# Substitution by substitution: a nanobody for a DUF6974 protein

The target was a bacterial DUF6974 domain-containing protein.

Target sequence: MLINITIQTFISQNELELSVSRWDQVKHEHMPKLHNLGLERYTTSRIWNQKEKHQLAHIFEYKDQNSMEACLPIWGSIEKLWREKITNKTQSFRGVQIDCLDAADTDG

Starting nanobody, numbered sequentially rather than by an antibody scheme: QVQLQESGGGLVQAGGSLRLSCAASGRNVSDYVFGWFRQAPGKEREFVATVTRNGGKTVYADFVKGRFTLSRDNAKNMVYLQMNSLKPEDTAVYYCGAVHANDDEDDYELELYWGQGTQVTVSS

Predicted complex (target, then binder):
Amino acid sequence: MLINITIQTFISQNELELSVSRWDQVKHEHMPKLHNLGLERYTTSRIWNQKEKHQLAHIFEYKDQNSMEACLPIWGSIEKLWREKITNKTQSFRGVQIDCLDAADTDG
Amino acid sequence: QVQLQESGGGLVQAGGSLRLSCAASGRNVSDYVFGWFRQAPGKEREFVATVTRNGGKTVYADFVKGRFTLSRDNAKNMVYLQMNSLKPEDTAVYYCGAVHANDDEDDYELELYWGQGTQVTVSS
Repeated sequence: MLINITIQTFISQNELELSVSRWDQVKHEHMPKLHNLGLERYTTSRIWNQKEKHQLAHIFEYKDQNSMEACLPIWGSIEKLWREKITNKTQSFRGVQIDCLDAADTDG
Repeated sequence: QVQLQESGGGLVQAGGSLRLSCAASGRNVSDYVFGWFRQAPGKEREFVATVTRNGGKTVYADFVKGRFTLSRDNAKNMVYLQMNSLKPEDTAVYYCGAVHANDDEDDYELELYWGQGTQVTVSS
């Protein structure tokens, strides 16, 4: 499992919330394609403990690096459309999952 | 930066074949993931196929149904889309797209570069 963590920074809370709303409107069109390419899970959270910043955390769990790369043109096409209307910056961190402890996986 | 030029489009009868080419030029072309997209009049640009670096994975949209084959030649900086069993609904402008997949930098501007497109017209 390859994990990508992307921190998205907006210049205002209003632009952050507009981004959330726009993704909510189109996510069902894109998610089946991304899942078929190997995106296993996508989690988004609002970051609340960074003063004077307006940030989303995006956590992508890909089957492997090839799956992440295969998704890049889809993400690129989505992001290019949005950057024309919402000012933001992103920083991405990529790592290979070495352990995953889940309470739902407990025997019994 | 990468620059892309598509070729190989044209008019073909239903059931026929075409081979689209995408010539890529610029720095570190081998670090790019390539895809083909298409856009019919009045419709949004839609995903057709993608090929990862070194050709490790090739994935197709469901409507391809084994009719299209995507490959890349890193020595020549070429990306090819072989289109077989063409249907009138495949009529569109086909665009080669590229995204830099190098992740050794903190800069995450996921920038998609497009070619000018090549017209494919499939007559019934």

Every structure and binding outcome here was a computed prediction, not a measurement.

## Candidate 1: K57R

Lys57, in the binder's CDR2 loop, rested against target Asn66 and hydrogen-bonded to Ser67. Relative to the starting design, the first reference, K57R made a poorer predicted binder.

Arginine kept both contacts and added a hydrogen bond to the backbone of target Leu37, while binder Asp103 lost its packing against target Arg94. These changes did not clearly explain the decline. Lys57 stayed.

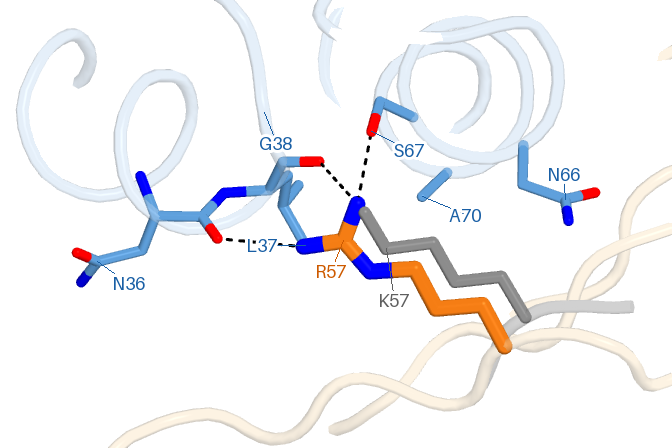
K57R, with the old side chain in gray, the new one in orange, and target residues including Leu37, Asn66 and Ser67 in blue. The close-ups each come from a single predicted structure, whose polar contacts are dashed; some don't hold up in repeat predictions, and the text doesn't count them.

## Candidate 2: T52V

Binder Thr52, also in CDR2, lay against target Asn66, Glu69 and Ala70. Following T52V, predicted binding was enhanced, and this candidate became the reference.

Valine touched the same residues, and binder Asn102 gained a backbone hydrogen bond to target Arg94. Valine has threonine's branched shape with a methyl in place of the hydroxyl, which probably suited a spot used for packing.

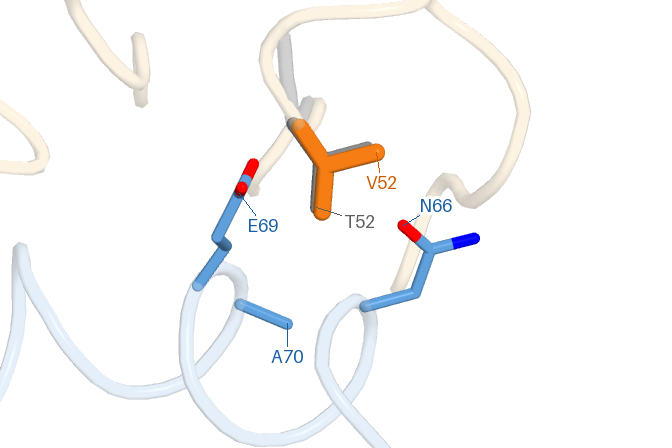
T52V beside target Asn66, Glu69 and Ala70.

## Candidate 3: V52G, R53G, Y108H and L112A

In CDR2, Val52 touched target Asn66, Glu69 and Ala70, and binder Arg53 formed a salt bridge with that glutamate. In CDR3, Tyr108 lay along target Lys89, Thr90 and Gln91, and binder Leu112 met target Gly76, Ser77 and Lys80. Carrying all four substitutions, the binder was expected to attach far less firmly.

It could not be placed reliably on the target and was dropped. Removing so much side chain plausibly stripped away support, but no single substitution could be blamed.

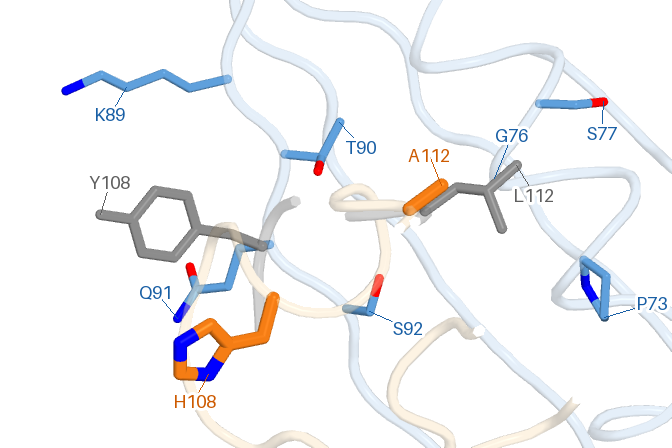
Y108H and L112A overlaid on the earlier design's pose, near target Gly76, Ser77, Thr90 and Gln91.

## Candidate 4: Y108A

Binder Tyr108 leaned on the target strand from Lys89 to Gln91, its backbone hydrogen-bonded to Thr90. The prediction for Y108A: essentially no change in binding.

Alanine made no lasting contact with the target, so the tyrosine apparently contributed less than its contacts suggested. The reference was kept.

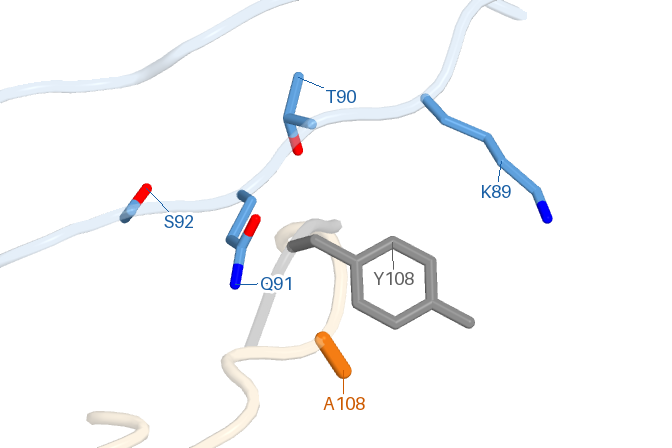
Y108A beside target Lys89, Thr90, Gln91 and Ser92.

## Candidate 5: Y108H

The same binder tyrosine, lying along the target strand, was exchanged for the smaller ring of histidine. The computed effect on binding was neutral.

Histidine only grazed target Thr90. Binder Ala101 gained contact with target Glu69, and binder Asn102 lost its bond to target Arg94. Position 108 again looked tolerant, and tyrosine stayed.

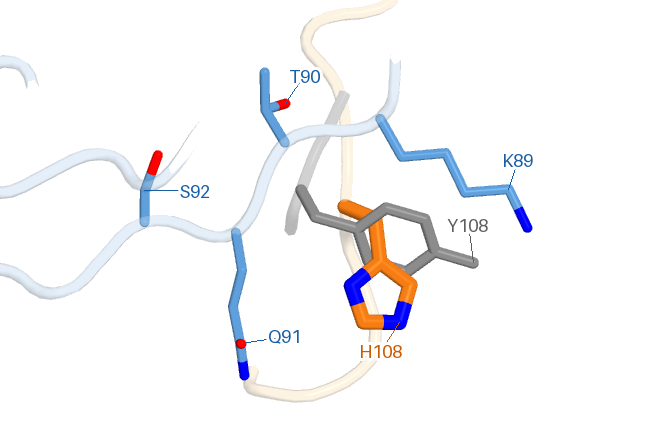
Y108H with target residues Lys89 through Ser92.

## Candidate 6: L112N

Binder Leu112 covered target Gly76 and Ser77, and its backbone hydrogen-bonded to Lys80. Compared with the reference, L112N made the nanobody a poorer binder in the model.

Asparagine still touched target Gly76 and bonded to Glu79, but let go of Ser77 and Lys80. Binder residues 108 to 110 also lost some packing. A polar amide probably covered this helix surface less well than a hydrophobic side chain, and it was not kept.

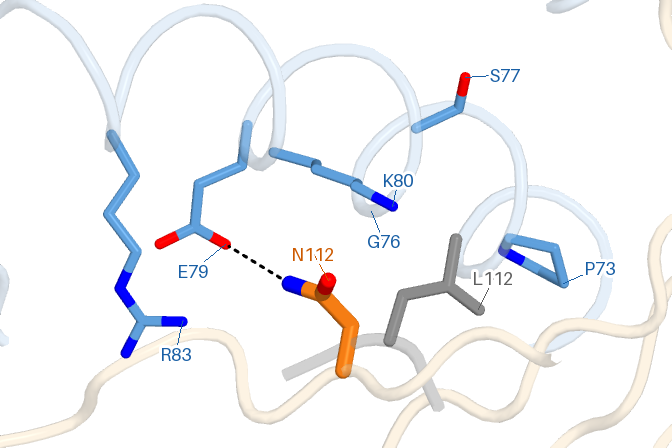
L112N among target Gly76, Ser77, Glu79 and Lys80.

## Candidate 7: D107N

Asp107, in the binder's CDR3, only brushed target Thr90, Gln91 and Ser92. Following D107N, which removed its charge and kept its size, predicted binding was greatly reduced.

Asparagine lightly touched target Lys89 and Thr90. Binder Ala101 and Asn102 lost their backbone hydrogen bonds to target Arg94, and binder Tyr108 traded packing on target Thr90 for Ser92. The loop may have rearranged, since the faint contacts at 107 could not explain so large a drop. Aspartate stayed.

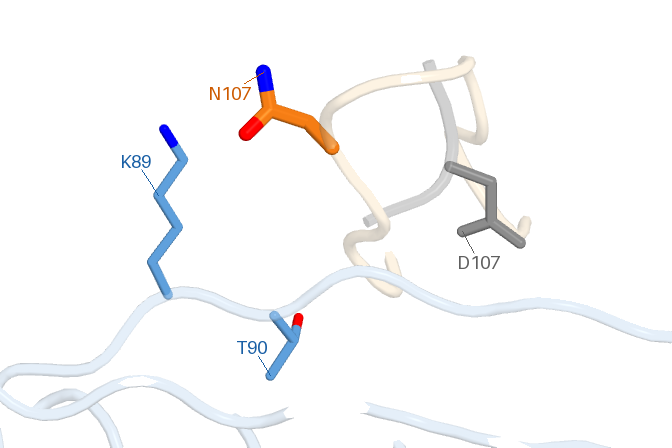
D107N near target Lys89 and Thr90, with the old binder overlaid on the new pose.

## Candidate 8: D107V

Binder Asp107, at the fringe of the same target strand, next became valine. With D107V, the binder was expected to attach about as firmly as the reference, which was retained.

Valine skimmed target Thr90, and binder Tyr108 lost packing against target Gln91. The backbone bonds to target Arg94 survived. Since valine is also uncharged, charge loss alone was unlikely to explain the asparagine result.

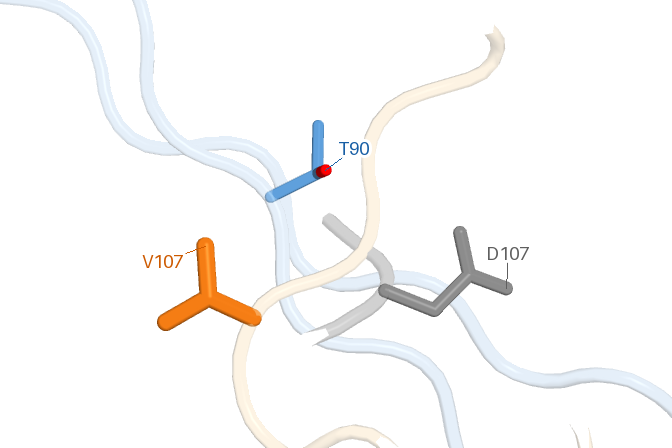
D107V near target Thr90, with the old binder overlaid on the new pose.

## Candidate 9: E109L

Glu109, in CDR3, lay against target Arg83 and formed a salt bridge with it. For E109L, the model gave no real change in binding.

Leucine found no steady partner, and binder Tyr108 lost packing against target Gln91. The salt bridge seemed dispensable, perhaps because exposed charges are nearly as well satisfied by water. The reference stood.

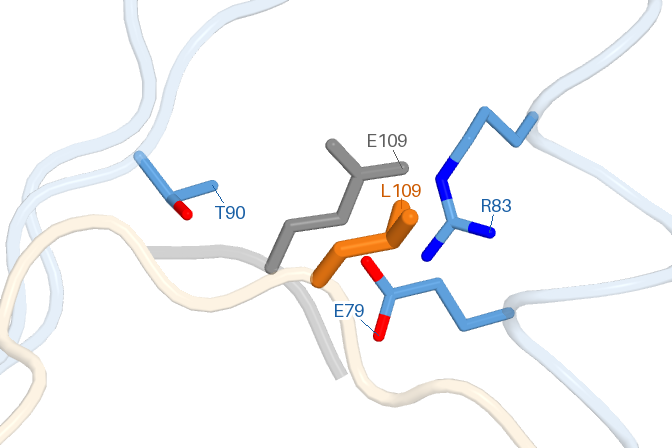
E109L near target Glu79, Arg83 and Thr90.

## Candidate 10: R53K

Binder Arg53 held target Glu69 through packing, a backbone hydrogen bond and a salt bridge. Substituting lysine preserved the positive charge. The predicted effect was strongly unfavorable for binding.

Lysine kept the packing and backbone bond but lost the salt bridge. CDR3 contacts shifted too, including the loss of backbone bonds to target Arg94 and Lys80. Arginine's longer reach and forked tip probably engaged the glutamate in a way lysine could not. Arg53 stayed.

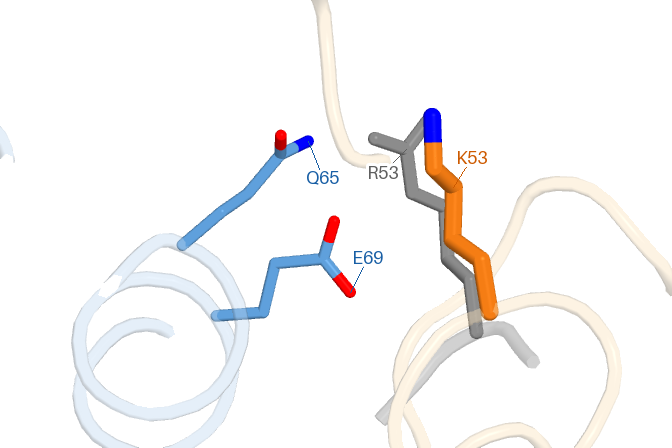
R53K beside target Gln65 and Glu69.

## Candidate 11: D106P, E109D, E111D and L112I

All four positions lay in CDR3. Asp106 had no stable contact, Glu109 and Glu111 both paired with target Arg83, and binder Leu112 met target Gly76, Ser77 and Lys80. Together, the substitutions made a better predicted binder than the reference, and all were carried forward.

Pro106 rested on target Phe93 and made a backbone bond with Ser92. Binder Asp109 formed a salt bridge with target Lys89 and hydrogen bonds with Thr90, while binder Asp111 paired with both target Lys80 and Arg83. Binder Ile112 extended its packing to target Pro73 and Lys80. Proline and the shorter acids may have steadied the loop against this positively charged surface, though their separate effects were unknown.

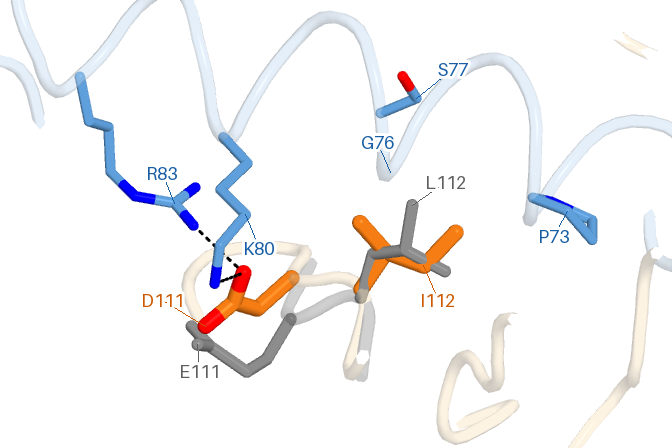
L112I and E111D among target Pro73, Gly76, Ser77, Lys80 and Arg83.

## Candidate 12: A101L

Ala101, in CDR3, reached target Arg94 through a backbone hydrogen bond. After A101L, modelled binding was enhanced, making this the new reference.

Leucine gave up that bond and settled against target Met68, Glu69 and Leu72, while binder Val52 lost contact with target Ala70. The gain likely came from covering a largely hydrophobic patch that alanine was too short to fill.

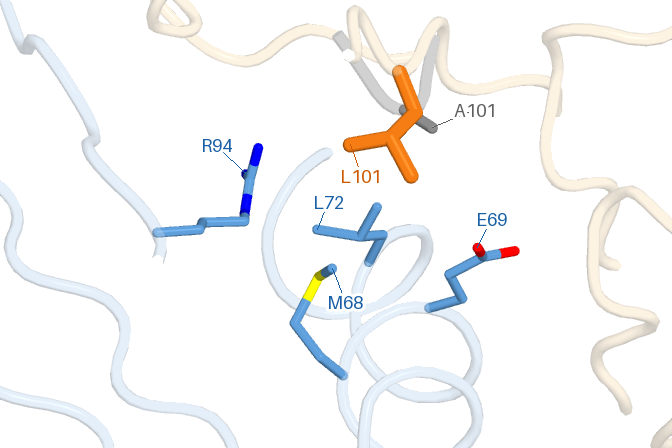
A101L with target Met68, Glu69, Leu72 and Arg94.

## Candidate 13: G35T

Gly35, in the binder's CDR1, made only glancing contact with target Pro73. Carrying G35T, the binder was predicted to attach with about equal firmness.

Threonine and binder Val99 both packed against target Pro73, but binder Thr50 lost its hydrogen bond to the backbone of target Ala70. Gain and loss may have cancelled, and glycine remained.

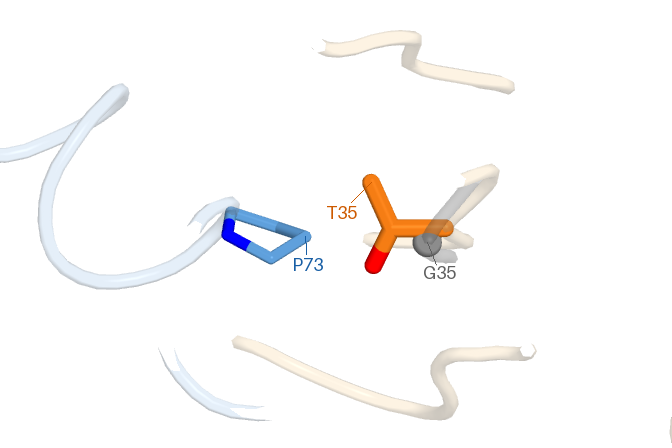
G35T beside target Pro73.

## Candidate 14: G35V, R53A, D109T and I112T

Binder Gly35 sat near target Pro73, and binder Arg53 paired with target Glu69. In CDR3, Asp109 engaged target Arg83, Lys89 and Thr90, while Ile112 covered target Pro73, Gly76 and Lys80. The prediction for this set: a far worse binder.

Val35 reached target Pro73, but binder Phe37 lost its packing there. Binder Ala53 kept only its backbone bond, Thr109 touched only target Arg83, and Thr112 only target Gly76. The missing salt bridges and thinner packing were plausible causes, but could not be separated. None of the substitutions was kept.

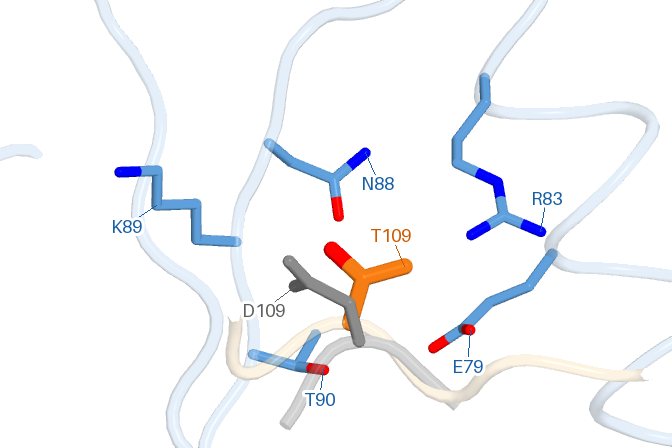
D109T near target Arg83, Lys89 and Thr90.

## Candidate 15: V33T, R53K, V99I and I112R

Val33, in CDR1, touched target Glu69 and Pro73, and Val99, in CDR3, touched target Leu72. Binder Arg53 held target Glu69, and binder Ile112 covered target Pro73, Gly76 and Lys80. The computed effect of changing all four was strongly unfavorable.

No trustworthy complex emerged, so there were no new contacts to inspect. R53K had already been damaging alone, and an arginine near target Lys80 might have added repulsion. The reference was unchanged.

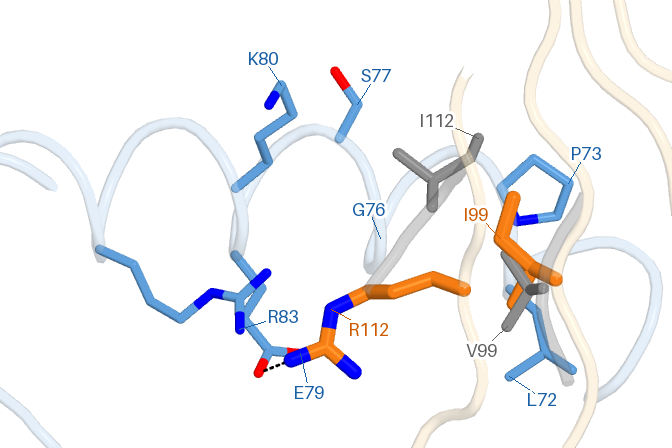
I112R and V99I with target Leu72, Pro73, Gly76 and Lys80.

## Candidate 16: G35V, V59E, L101R and Y108T

Binder Gly35 grazed target Pro73, and Val59, in CDR2, touched target Leu37 and Ala70. Binder Leu101 covered target Met68, Glu69 and Leu72, while binder Tyr108 packed against and bonded to target Gln91. Relative to the reference, this combination made a much poorer predicted binder and was discarded.

Arg101 formed a salt bridge with target Glu69 but came close to the like charge of target Arg94. Binder Glu59 touched only target Leu37, Val35 met target Pro73, and Thr108 brushed target Thr90. Binder Phe37 and Thr50 lost their packing on that proline. Charges on hydrophobic patches and crowding at the proline may both have contributed.

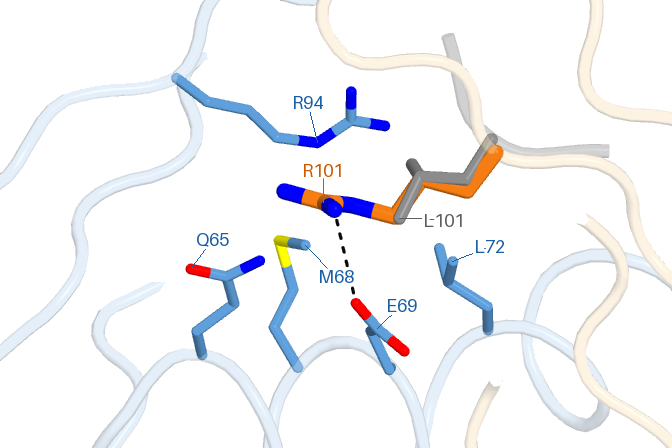
L101R among target Met68, Glu69, Leu72 and Arg94.

## Candidate 17: K57Y, D107E, D109E and D111E

Binder Lys57 contacted target Asn66 and Ser67. The CDR3 aspartates all made salt bridges: Asp107 to target Arg94, Asp109 to target Lys89, and Asp111 to target Lys80 and Arg83. Following these substitutions, predicted binding was essentially unaltered, and the reference stayed.

Tyr57 kept only target Asn66. Binder Glu107 still paired with target Arg94, and binder Glu111 with target Arg83, but the bridges to target Lys80 and Lys89 disappeared. Keeping the loop's negative charge may have mattered more than any exact pairing.

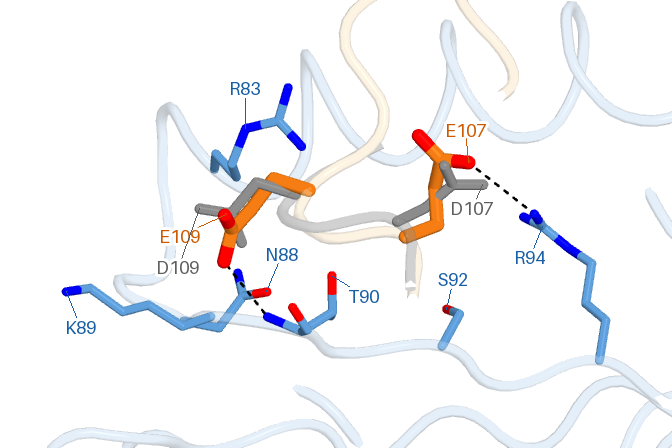
D109E and D107E near target Arg83, Lys89, Thr90, Ser92 and Arg94.

## Candidate 18: R53Y

Binder Arg53, the salt-bridge partner of target Glu69, became a large, uncharged tyrosine. With R53Y, the binder was expected to attach much less firmly.

Tyrosine kept only the backbone bond, and the nanobody shifted on the target. Binder Thr50 and Lys57 lost hydrogen bonds, and binder Pro106 moved from target Phe93 to Thr6 and Thr90. Bulk apparently could not replace arginine's pairing, which may have helped hold the whole binder in position. Arginine was retained.

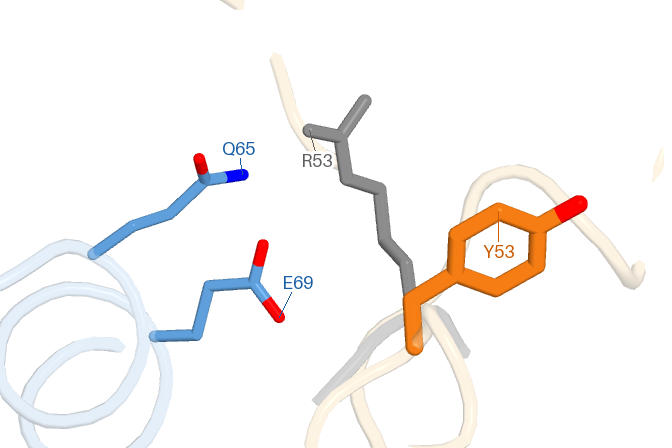
R53Y beside target Gln65 and Glu69.

## The resulting design

The best design was candidate 12, carrying T52V, A101L, D106P, E109D, E111D and L112I. It was predicted to bind far better than the starting nanobody, and its interface was modelled with confidence.

Final sequence: QVQLQESGGGLVQAGGSLRLSCAASGRNVSDYVFGWFRQAPGKEREFVATVVRNGGKTVYADFVKGRFTLSRDNAKNMVYLQMNSLKPEDTAVYYCGAVHLNDDEPDYDLDIYWGQGTQVTVSS

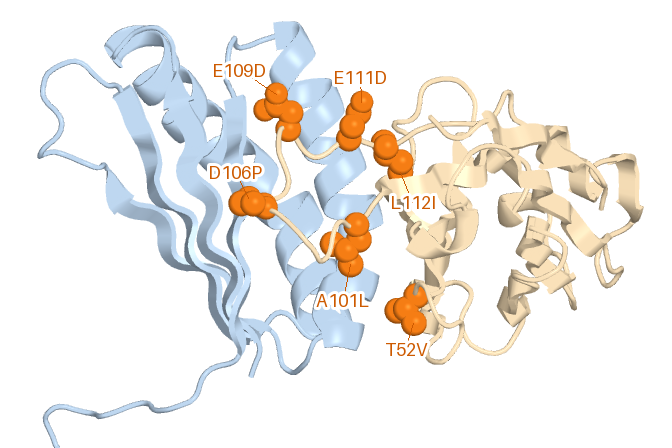
The whole final complex, with the target in pale blue, the binder in pale orange and the side chains that differ from the start as orange spheres.

## What this target wants from a binder

The predictions most clearly favored arginine at binder position 53, paired with target Glu69. Every candidate that replaced it fared far worse, including those carrying only lysine or tyrosine there.

Along the target helix from Asn66 to Lys80, they favored aliphatic side chains: valine at binder position 52, leucine at 101, and leucine or isoleucine at 112. The first two improved predicted binding on their own, whereas isoleucine arrived in a group. Binder Val33, Phe37, Phe47, Val59, Val99 and Leu110 supplied further packing, though none was tested alone.

In CDR3, the favored arrangement combined proline at 106 with acids at 107, 109 and 111, facing target Lys80, Arg83, Lys89 and Arg94, and backbone hydrogen bonds to the target strand at Thr90 and Ser92. Glutamates were tolerated as a group, as were alanine or histidine at binder position 108 and, in the earlier loop, valine at 107 or leucine at 109.

The predictions argued against asparagine at binder positions 107 and 112 and arginine at 57. Less certainly, because they came in combinations, charges at 59, 101 or 112 and valine at 35 also looked best avoided.